# Mutating a minibinder against single-stranded DNA-binding protein

Target, single-stranded DNA-binding protein: MSINVIVASGNIGKDAEQRWTQNQKCIASFSLPVKQGFGEREKTSWVKCMLFGAKAEKLPQYLTKGIKVTVTGEFVMEEWTDQNGGKRSQPVIIVNDIDFGSSGNKQATQQHSEPEPDYDPSIPF

Starting binder: GGPVDFAGMTLAELADYFAEEVRRIAEEKGYPNAAEIAENIRRIFAEHDLETAIGFIRFTYYDFVDLDDDFIDYMYDSAEAFLAHNQ

Here is the predicted structure of the unmutated complex.
């Protein structure tokens, strides 16, 4: 048995995306800016948070640009080969729980949210 | 003779069936690494429960391989038949 638990916080840079199939099977995702370091050396890593099942159906309405969340889940480095043969990877959290944090829900957080990097169309949803 | 009987499969056989179906779709569309896609799908099913595995395939391959919603729903329906038999 191995342990795989990640806990991360951040202010999301844009609204969560939600997708349904014809048979009402739902998935959702959002990008979470995870900060590391301090001061001038602070770095931001964008991690894709994936939601399945009831969480994917119900939570995206609350996952709007600028809100602060804390997620728990499992870390996965998603890997694939793009249409040009290039090796690609993306850090992912498969979300178990989300806390919508009581502090930092003020409008000022929207004014200081970091912009999400431009989306590369060759990266999966 | 009828449709594939998912209820009688092992999890590994189900995973292999879906991996090879996605491989075939990728080959038809000219994707150069269809075999690698199939191997990744088998790994995904080995590492996650069925709902999470299908979801991960949707996130990774839906737009990239241009899978359609009918195939996605077919995967969910097949997984439900498998689980109903193996309870």
């Amino acid at each position: 048995m191995s342990i795989n638990v990640i806990v991360a916080s951040g202010n999301i840079g844009k609204d969560a995306e939600q997708r349904w199939t014809q048979n009402q099977k739902c998935i959702a995702s959002f990008s979470l800016p995870v900060k590391q370091g301090f001061g001038e050396r602070e770095k931001t890593s964008w991690v894709k948070c994936m939601l399945f099942g009831a969480k994917a159906e119900k939570l995206p309405q609350y996952l709007t640009k600028g809100i602060k969340v804390t997620v728990t889940g499992e870390f996965v480095m998603e890997e694939w080969t793009d249409q040009n043969g290039g090796k690609r990877s993306q850090p992912v959290i498969i979300v178990n729980d989300i806390d919508f944090g009581s502090s930092g829900n003020k409008q000022a957080t929207q004014q200081h949210s970091e912009p999400e990097p431009d989306y590369d169309p060759s990266i999966p949803f | 003779g009828g449709p594939v009987d998912f209820a009688g499969m092992t999890l590994a056989e189900l995973a292999d069936y879906f991996a090879e179906e996605v491989r075939r779709i990728a080959e038809e569309k000219g994707y150069p690494n269809a075999a690698e896609i199939a191997e990744n799908i088998r790994r995904i099913f080995a590492e996650h429960d069925l709902e999470t595995a299908i979801g991960f395939i949707r996130f990774t391959y839906y737009d990239f391989v241009d899978l359609d919603d009918d195939f996605i729903d077919y995967m969910y329906d097949s997984a439900e038949a498998f689980l109903a038999h193996n309870q």

All structures and binding outcomes here are computer predictions, not measurements.

## Design 1

Q: Will the target be bound less tightly after the binder mutations G to M at position 55 and D to H at position 73?

A: Yes, far less tightly in the prediction, so the starting design stays. There, binder G55 only grazes target F52, while binder D73 in helix 4 hydrogen-bonds to target T21 and the N23 backbone. The mutant cannot be placed reliably, so crowding by methionine and broken hydrogen bonds are only possible explanations.

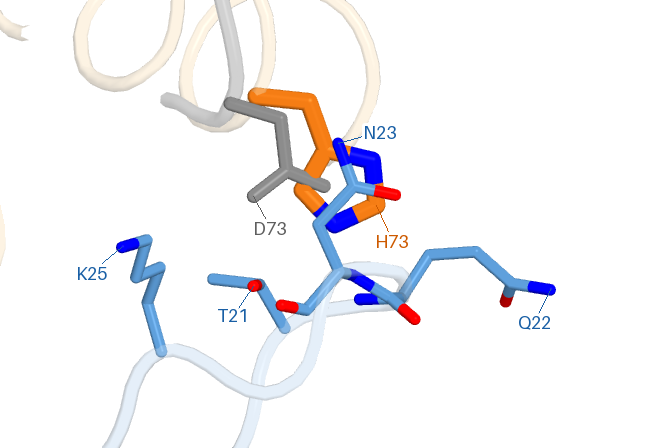
D to H at position 73, overlaid on the earlier pose, with the old side chain gray, the new one orange and target T21, Q22, N23 and K25 blue. Only one of the repeated predictions is pictured each time, with dashes for its possible hydrogen bonds; a bond that most other predictions lack is treated as absent in the text.

## Design 2

Q: Would I to Y at position 44 with R to W at position 58 be considered affinity-maturing?

A: Yes, predicted affinity rises greatly, and both mutations carry forward. In helix 2, binder I44 has no stable partner, whereas tyrosine hydrogen-bonds to target E78. In helix 3, binder R58 meets target I27 and the K25 backbone, whereas tryptophan lies across target R19, W20, T21, K25, C26 and I27. Binder R43 also gains a salt bridge to target E78, though binder T60 loses its hydrogen bond there. Either new ring may drive the gain.

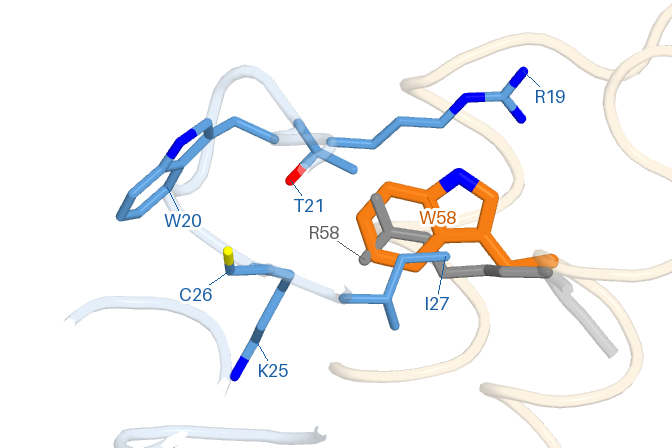
R to W at position 58, with target R19, W20, T21, K25, C26 and I27.

## Design 3

Q: How do T to I at position 60 and F to E at position 64 alter the way the binder recognises the target?

A: Predicted recognition improves, making this the best design so far. Isoleucine in helix 3 rests against target E78 and W80, which threonine only brushes. In the following loop, binder F64 touches just target Q83. Glutamate contacts target W80, hydrogen-bonds to the Q83 backbone and forms a salt bridge with R88. Together, these gains seem to outweigh the like charge of nearby target D82.

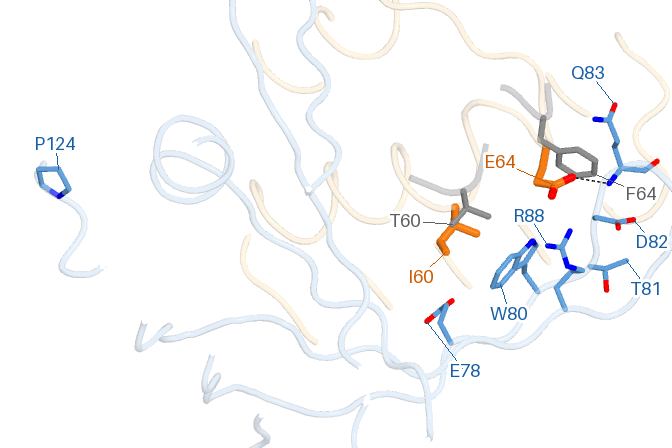
T to I at position 60 and F to E at position 64, with target E78, W80, D82, Q83 and R88.

## Design 4

Q: Are Y to R at position 61 and I to L at position 72 likely to make the binder stickier?

A: No, it is predicted to be much less sticky, and neither is kept. Beforehand, binder Y61 leans on target W80, and binder I72 on target T21. No dependable pose emerges afterwards. Losing an aromatic ring or changing the branching of a side chain could spoil that packing.

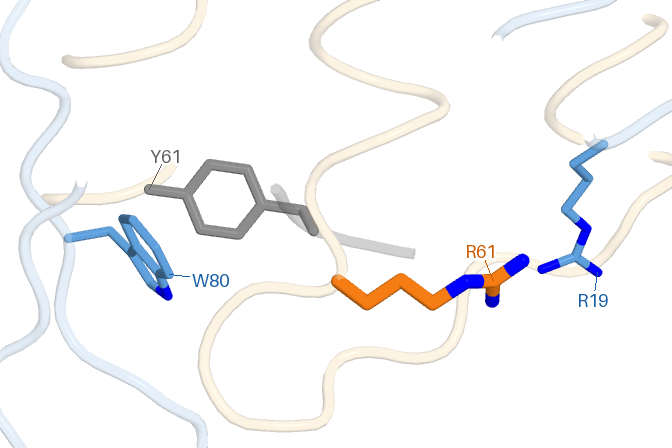
Y to R at position 61, overlaid on the earlier pose, with target R19 and W80.

## Design 5

Q: Will the target be held less tightly after F to N at position 56 and Y to F at position 76?

A: Yes, modelled binding is far weaker, and both are dropped. Binder F56 sits among target M50, F52, E78 and I94, while binder Y76 lies against target K25. The mutant's placement is uncertain, but small, polar asparagine plausibly suits the largely hydrophobic patch poorly.

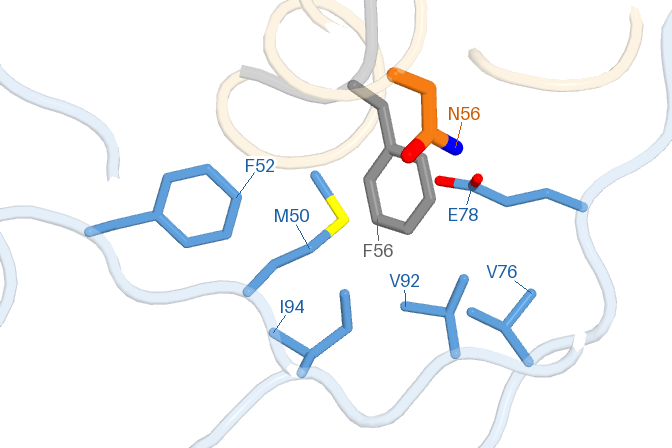
F to N at position 56, with target M50, F52, E78 and I94.

## Design 6

Q: Would F to E at position 59 with E to Y at position 64 count as affinity maturation?

A: No, computed affinity erodes sharply, so the best design so far stands. Binder F59 in helix 3 covers target I27, A28, S29, M50 and F52. Glutamate keeps only M50 and adds a salt bridge to target K48, probably a poor trade for that packing. Binder Y64 hydrogen-bonds to the target's T81 backbone but gives up target W80 and R88.

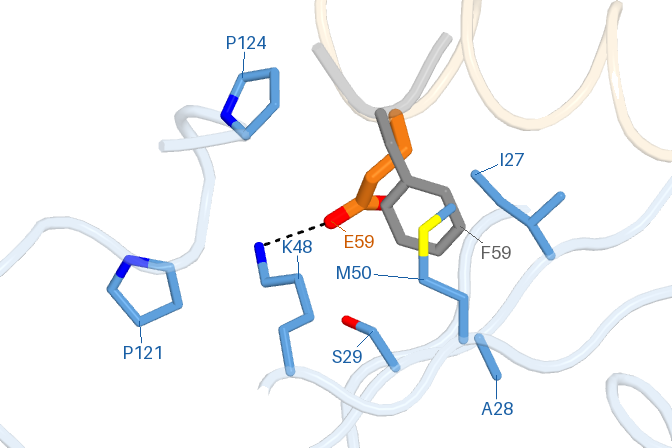
F to E at position 59, with target I27, A28, S29, K48 and M50.

## Design 7

Q: How do W to Y at position 58 and D to H at position 73 affect recognition?

A: Recognition is predicted to worsen greatly, and neither carries forward. Binder Y58 keeps target R19, T21 and I27, but the smaller ring misses W20, K25 and C26. Binder H73 swaps aspartate's hydrogen bonds to target T21 and N23 for one to the Q22 backbone. Both changes may loosen the hold on this stretch.

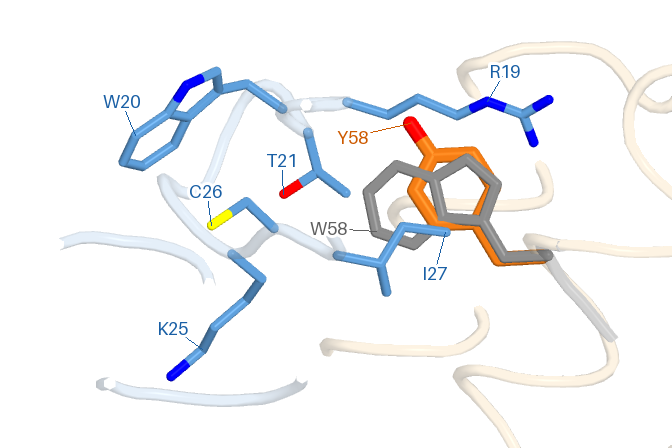
W to Y at position 58, with target R19, W20, T21, K25, C26 and I27.

## Design 8

Q: Is the binder likely to be stickier with W to M at position 58 and E to F at position 64?

A: No, it is expected to be far less sticky, and both are discarded. The mutations remove the broad ring between target R19 and I27 and the carboxylate paired with target R88. Either loss could matter, but there is no trustworthy pose to show the new contacts.

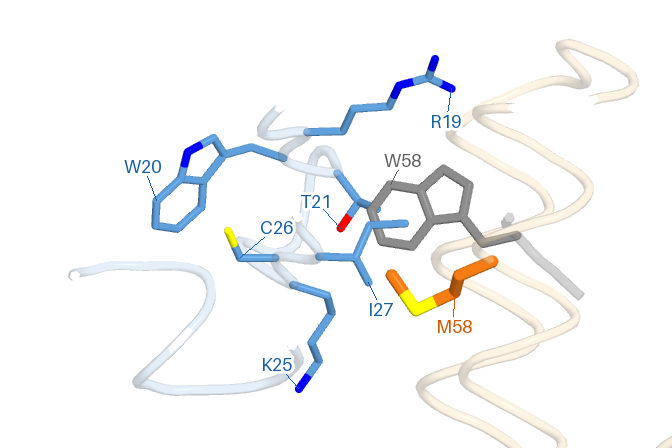
W to M at position 58, with target R19, W20, T21, K25, C26 and I27.

## Design 9

Q: Will binding be less tight after F to L at position 59 and D to T at position 69?

A: Yes, predicted binding is much looser, so neither is kept. Binder L59 touches target K48 and M50 but loses I27, A28, S29 and F52. Binder T69 still meets target T21, as aspartate does. This suggests that position 59 needs the ring's size and shape as well as its hydrophobicity, although the mutations are not tested apart.

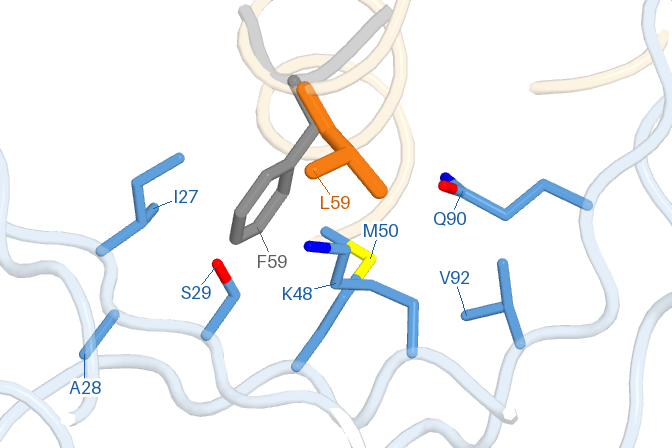
F to L at position 59, with target I27, A28, S29, K48 and M50.

## Design 10

Q: Would I to V at position 37 with F to M at position 56 mature affinity?

A: Yes, modelled affinity improves, giving a new best design so far. Binder position 37 in helix 2 has no lasting target contact with either side chain. Binder M56 retains target M50, F52 and E78 but leaves I94, which binder H48 now touches. Flexible, nonpolar methionine may fit this patch better, or valine may help from within the binder.

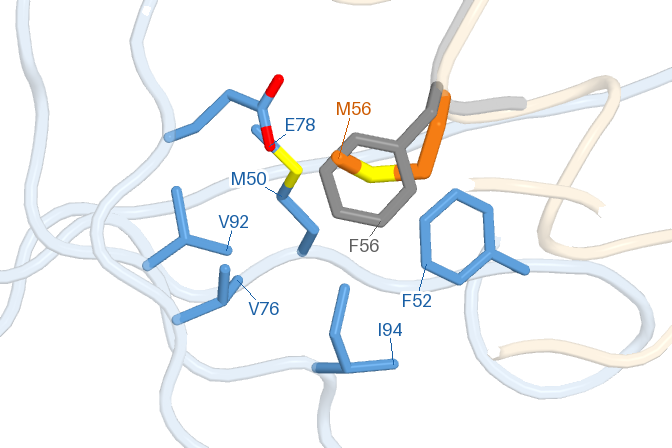
F to M at position 56, with target M50, F52, E78 and I94.

## Design 11

Q: How does recognition respond to F to D at position 59 and D to Y at position 73?

A: It worsens in the prediction, and both are dropped. Binder D59 pairs with target K48 but keeps only target M50 from phenylalanine's broad footprint. Binder Y73 rests on target Q22 and N23 without aspartate's hydrogen bonds. Again, the new salt bridge apparently fails to cover the losses.

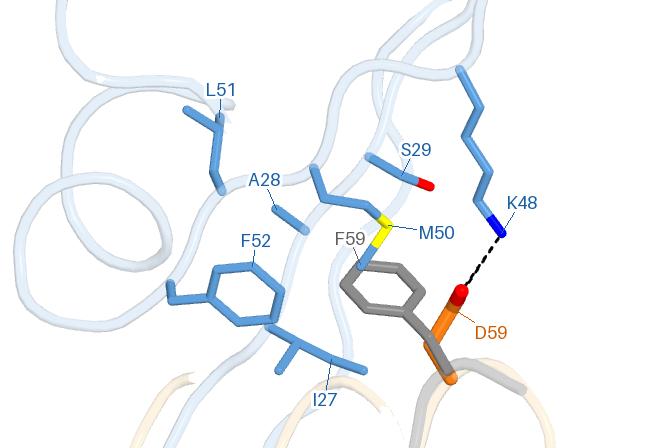
F to D at position 59, with target I27, A28, S29, K48, M50 and F52.

## Design 12

Q: Are P to Y at position 32 and I to Q at position 72 likely to add stickiness?

A: No, the binder is predicted to be less sticky, so neither stays. Binder loop residue P32 touches target Q83 and G85, whereas tyrosine reaches only G85. Binder Q72 merely skims target T21, where isoleucine makes steady contact, and binder D69 loses that residue too. Thinner packing at both sites may explain the decline.

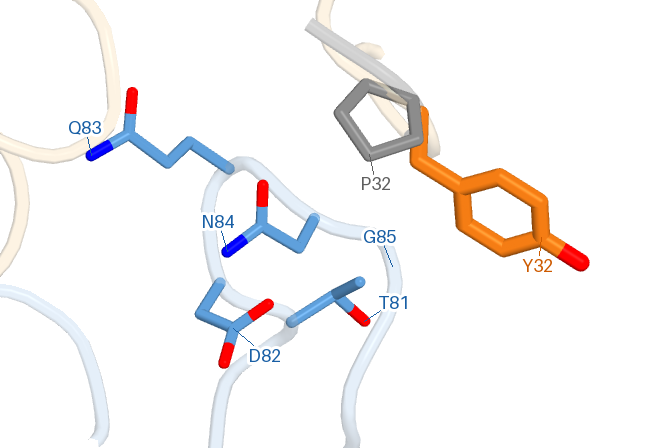
P to Y at position 32, with target T81, Q83 and G85.

## Design 13

Q: Will the target be bound less tightly after G to S at position 55 and D to L at position 73?

A: Yes, computed binding is far weaker, and the best design so far is unchanged. Binder S55 gains contact with target F52. Binder L73 still touches target N23, but its nonpolar side chain cannot hydrogen-bond there or to target T21, a likely cost. Binder Y44 also stops packing against target E78.

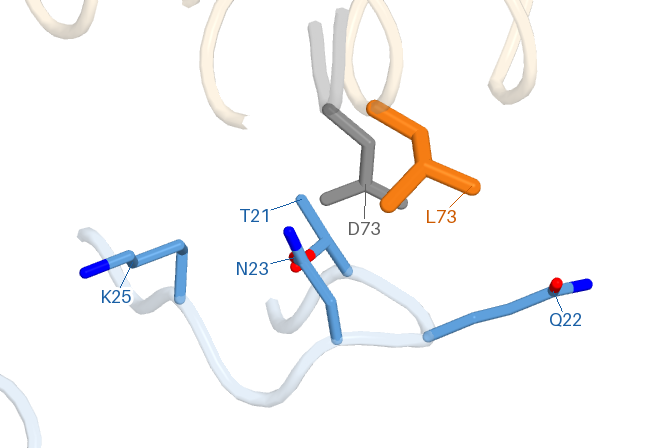
D to L at position 73, with target T21, Q22, N23 and K25.

## Design 14

Q: Would D to L at position 73 with E to Q at position 80 be an affinity-maturing change?

A: No, predicted affinity erodes, and both are set aside. Here binder L73 touches target T21, Q22, Q24 and K25, again without hydrogen bonds. Further along helix 4, neutral Q80 loses glutamate's salt bridge to target K25. Wider packing seems unable to replace these polar links.

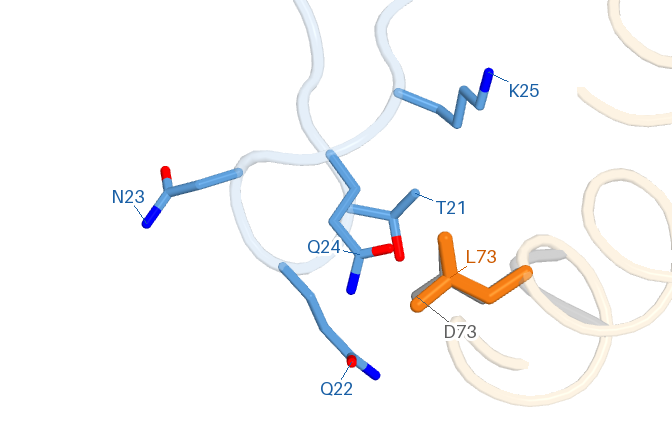
D to L at position 73, with target T21, Q22, N23, Q24 and K25.

## Design 15

Q: How do Y to H at position 31 and D to Q at position 69 change recognition?

A: Modelled recognition becomes far worse, so neither is adopted. Binder loop residue H31 preserves tyrosine's hydrogen bond to the target's T81 backbone but loses its packing against T81 and Q83. Binder Q69 only grazes target W20 and T21, where aspartate rests on T21. Reduced packing at either site may be responsible.

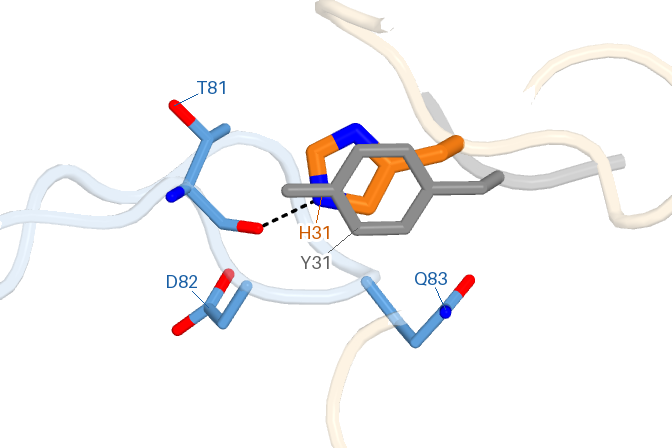
Y to H at position 31, with target T81, D82 and Q83.

## Design 16

Q: Is a stickier binder likely from R to P at position 43 and E to K at position 64?

A: No, a much less sticky one is predicted, and both are rejected. Binder P43 loses arginine's salt bridge to target E78, and proline may distort helix 2. Binder K64 pairs with target E78 instead and still touches W80, but lacks glutamate's hydrogen bonds to target W80 and the Q83 backbone.

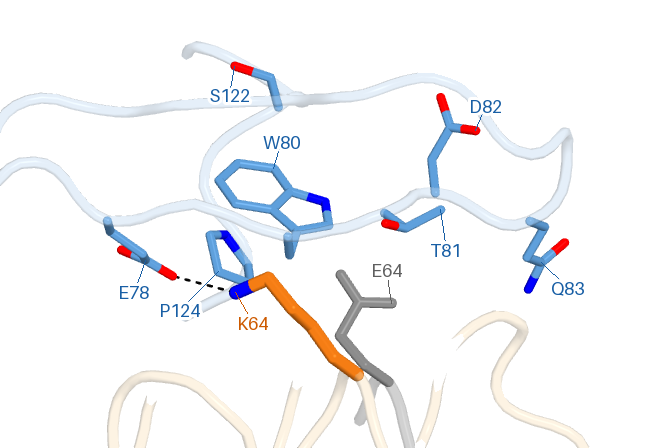
E to K at position 64, with target E78, W80, D82 and Q83.

## What this target wants from a binder

Design 10 is the overall best, with far better predicted binding than the start. It carries I to V at position 37, I to Y at position 44, F to M at position 56, R to W at position 58, T to I at position 60 and F to E at position 64.

Final binder: GGPVDFAGMTLAELADYFAEEVRRIAEEKGYPNAAEVAENIRRYFAEHDLETAIGMIWFIYYDEVDLDDDFIDYMYDSAEAFLAHNQ

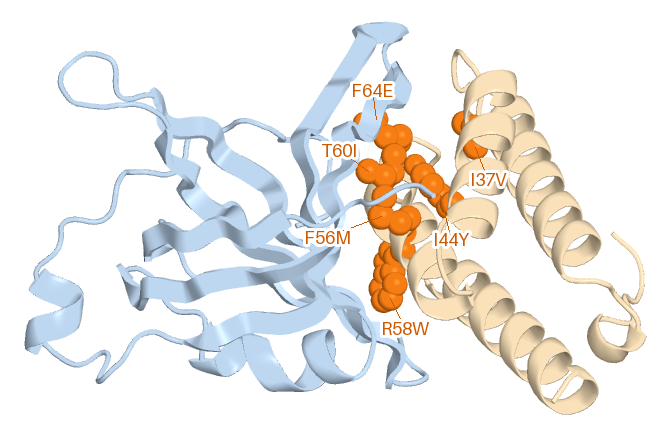
The final complex, with the target pale blue, the binder pale orange and side chains that differ from the start as orange spheres.

Because the mutations come in pairs, each position's preference is an inference. The predictions favor large nonpolar side chains on binder helix 3: tryptophan at 58 across target R19, W20 and I27, phenylalanine at 59 over target I27, M50 and F52, methionine at 56 beside it, and isoleucine at 60 and tyrosine at 61 against target W80.

Around this core, they favor matched polar partners: binder R43 and Y44 for target E78, binder E64 for target W80 and Q83, binder D73 for target T21 and N23, and binder E80 for target K25. Binder Y31, P32, D69 and I72 supply packing at the edges.

They disfavor shrinking the rings at binder positions 58 and 59, putting asparagine at 56 or an acid at 59, introducing proline into helix 2, and replacing the carboxylates at 64 and 73.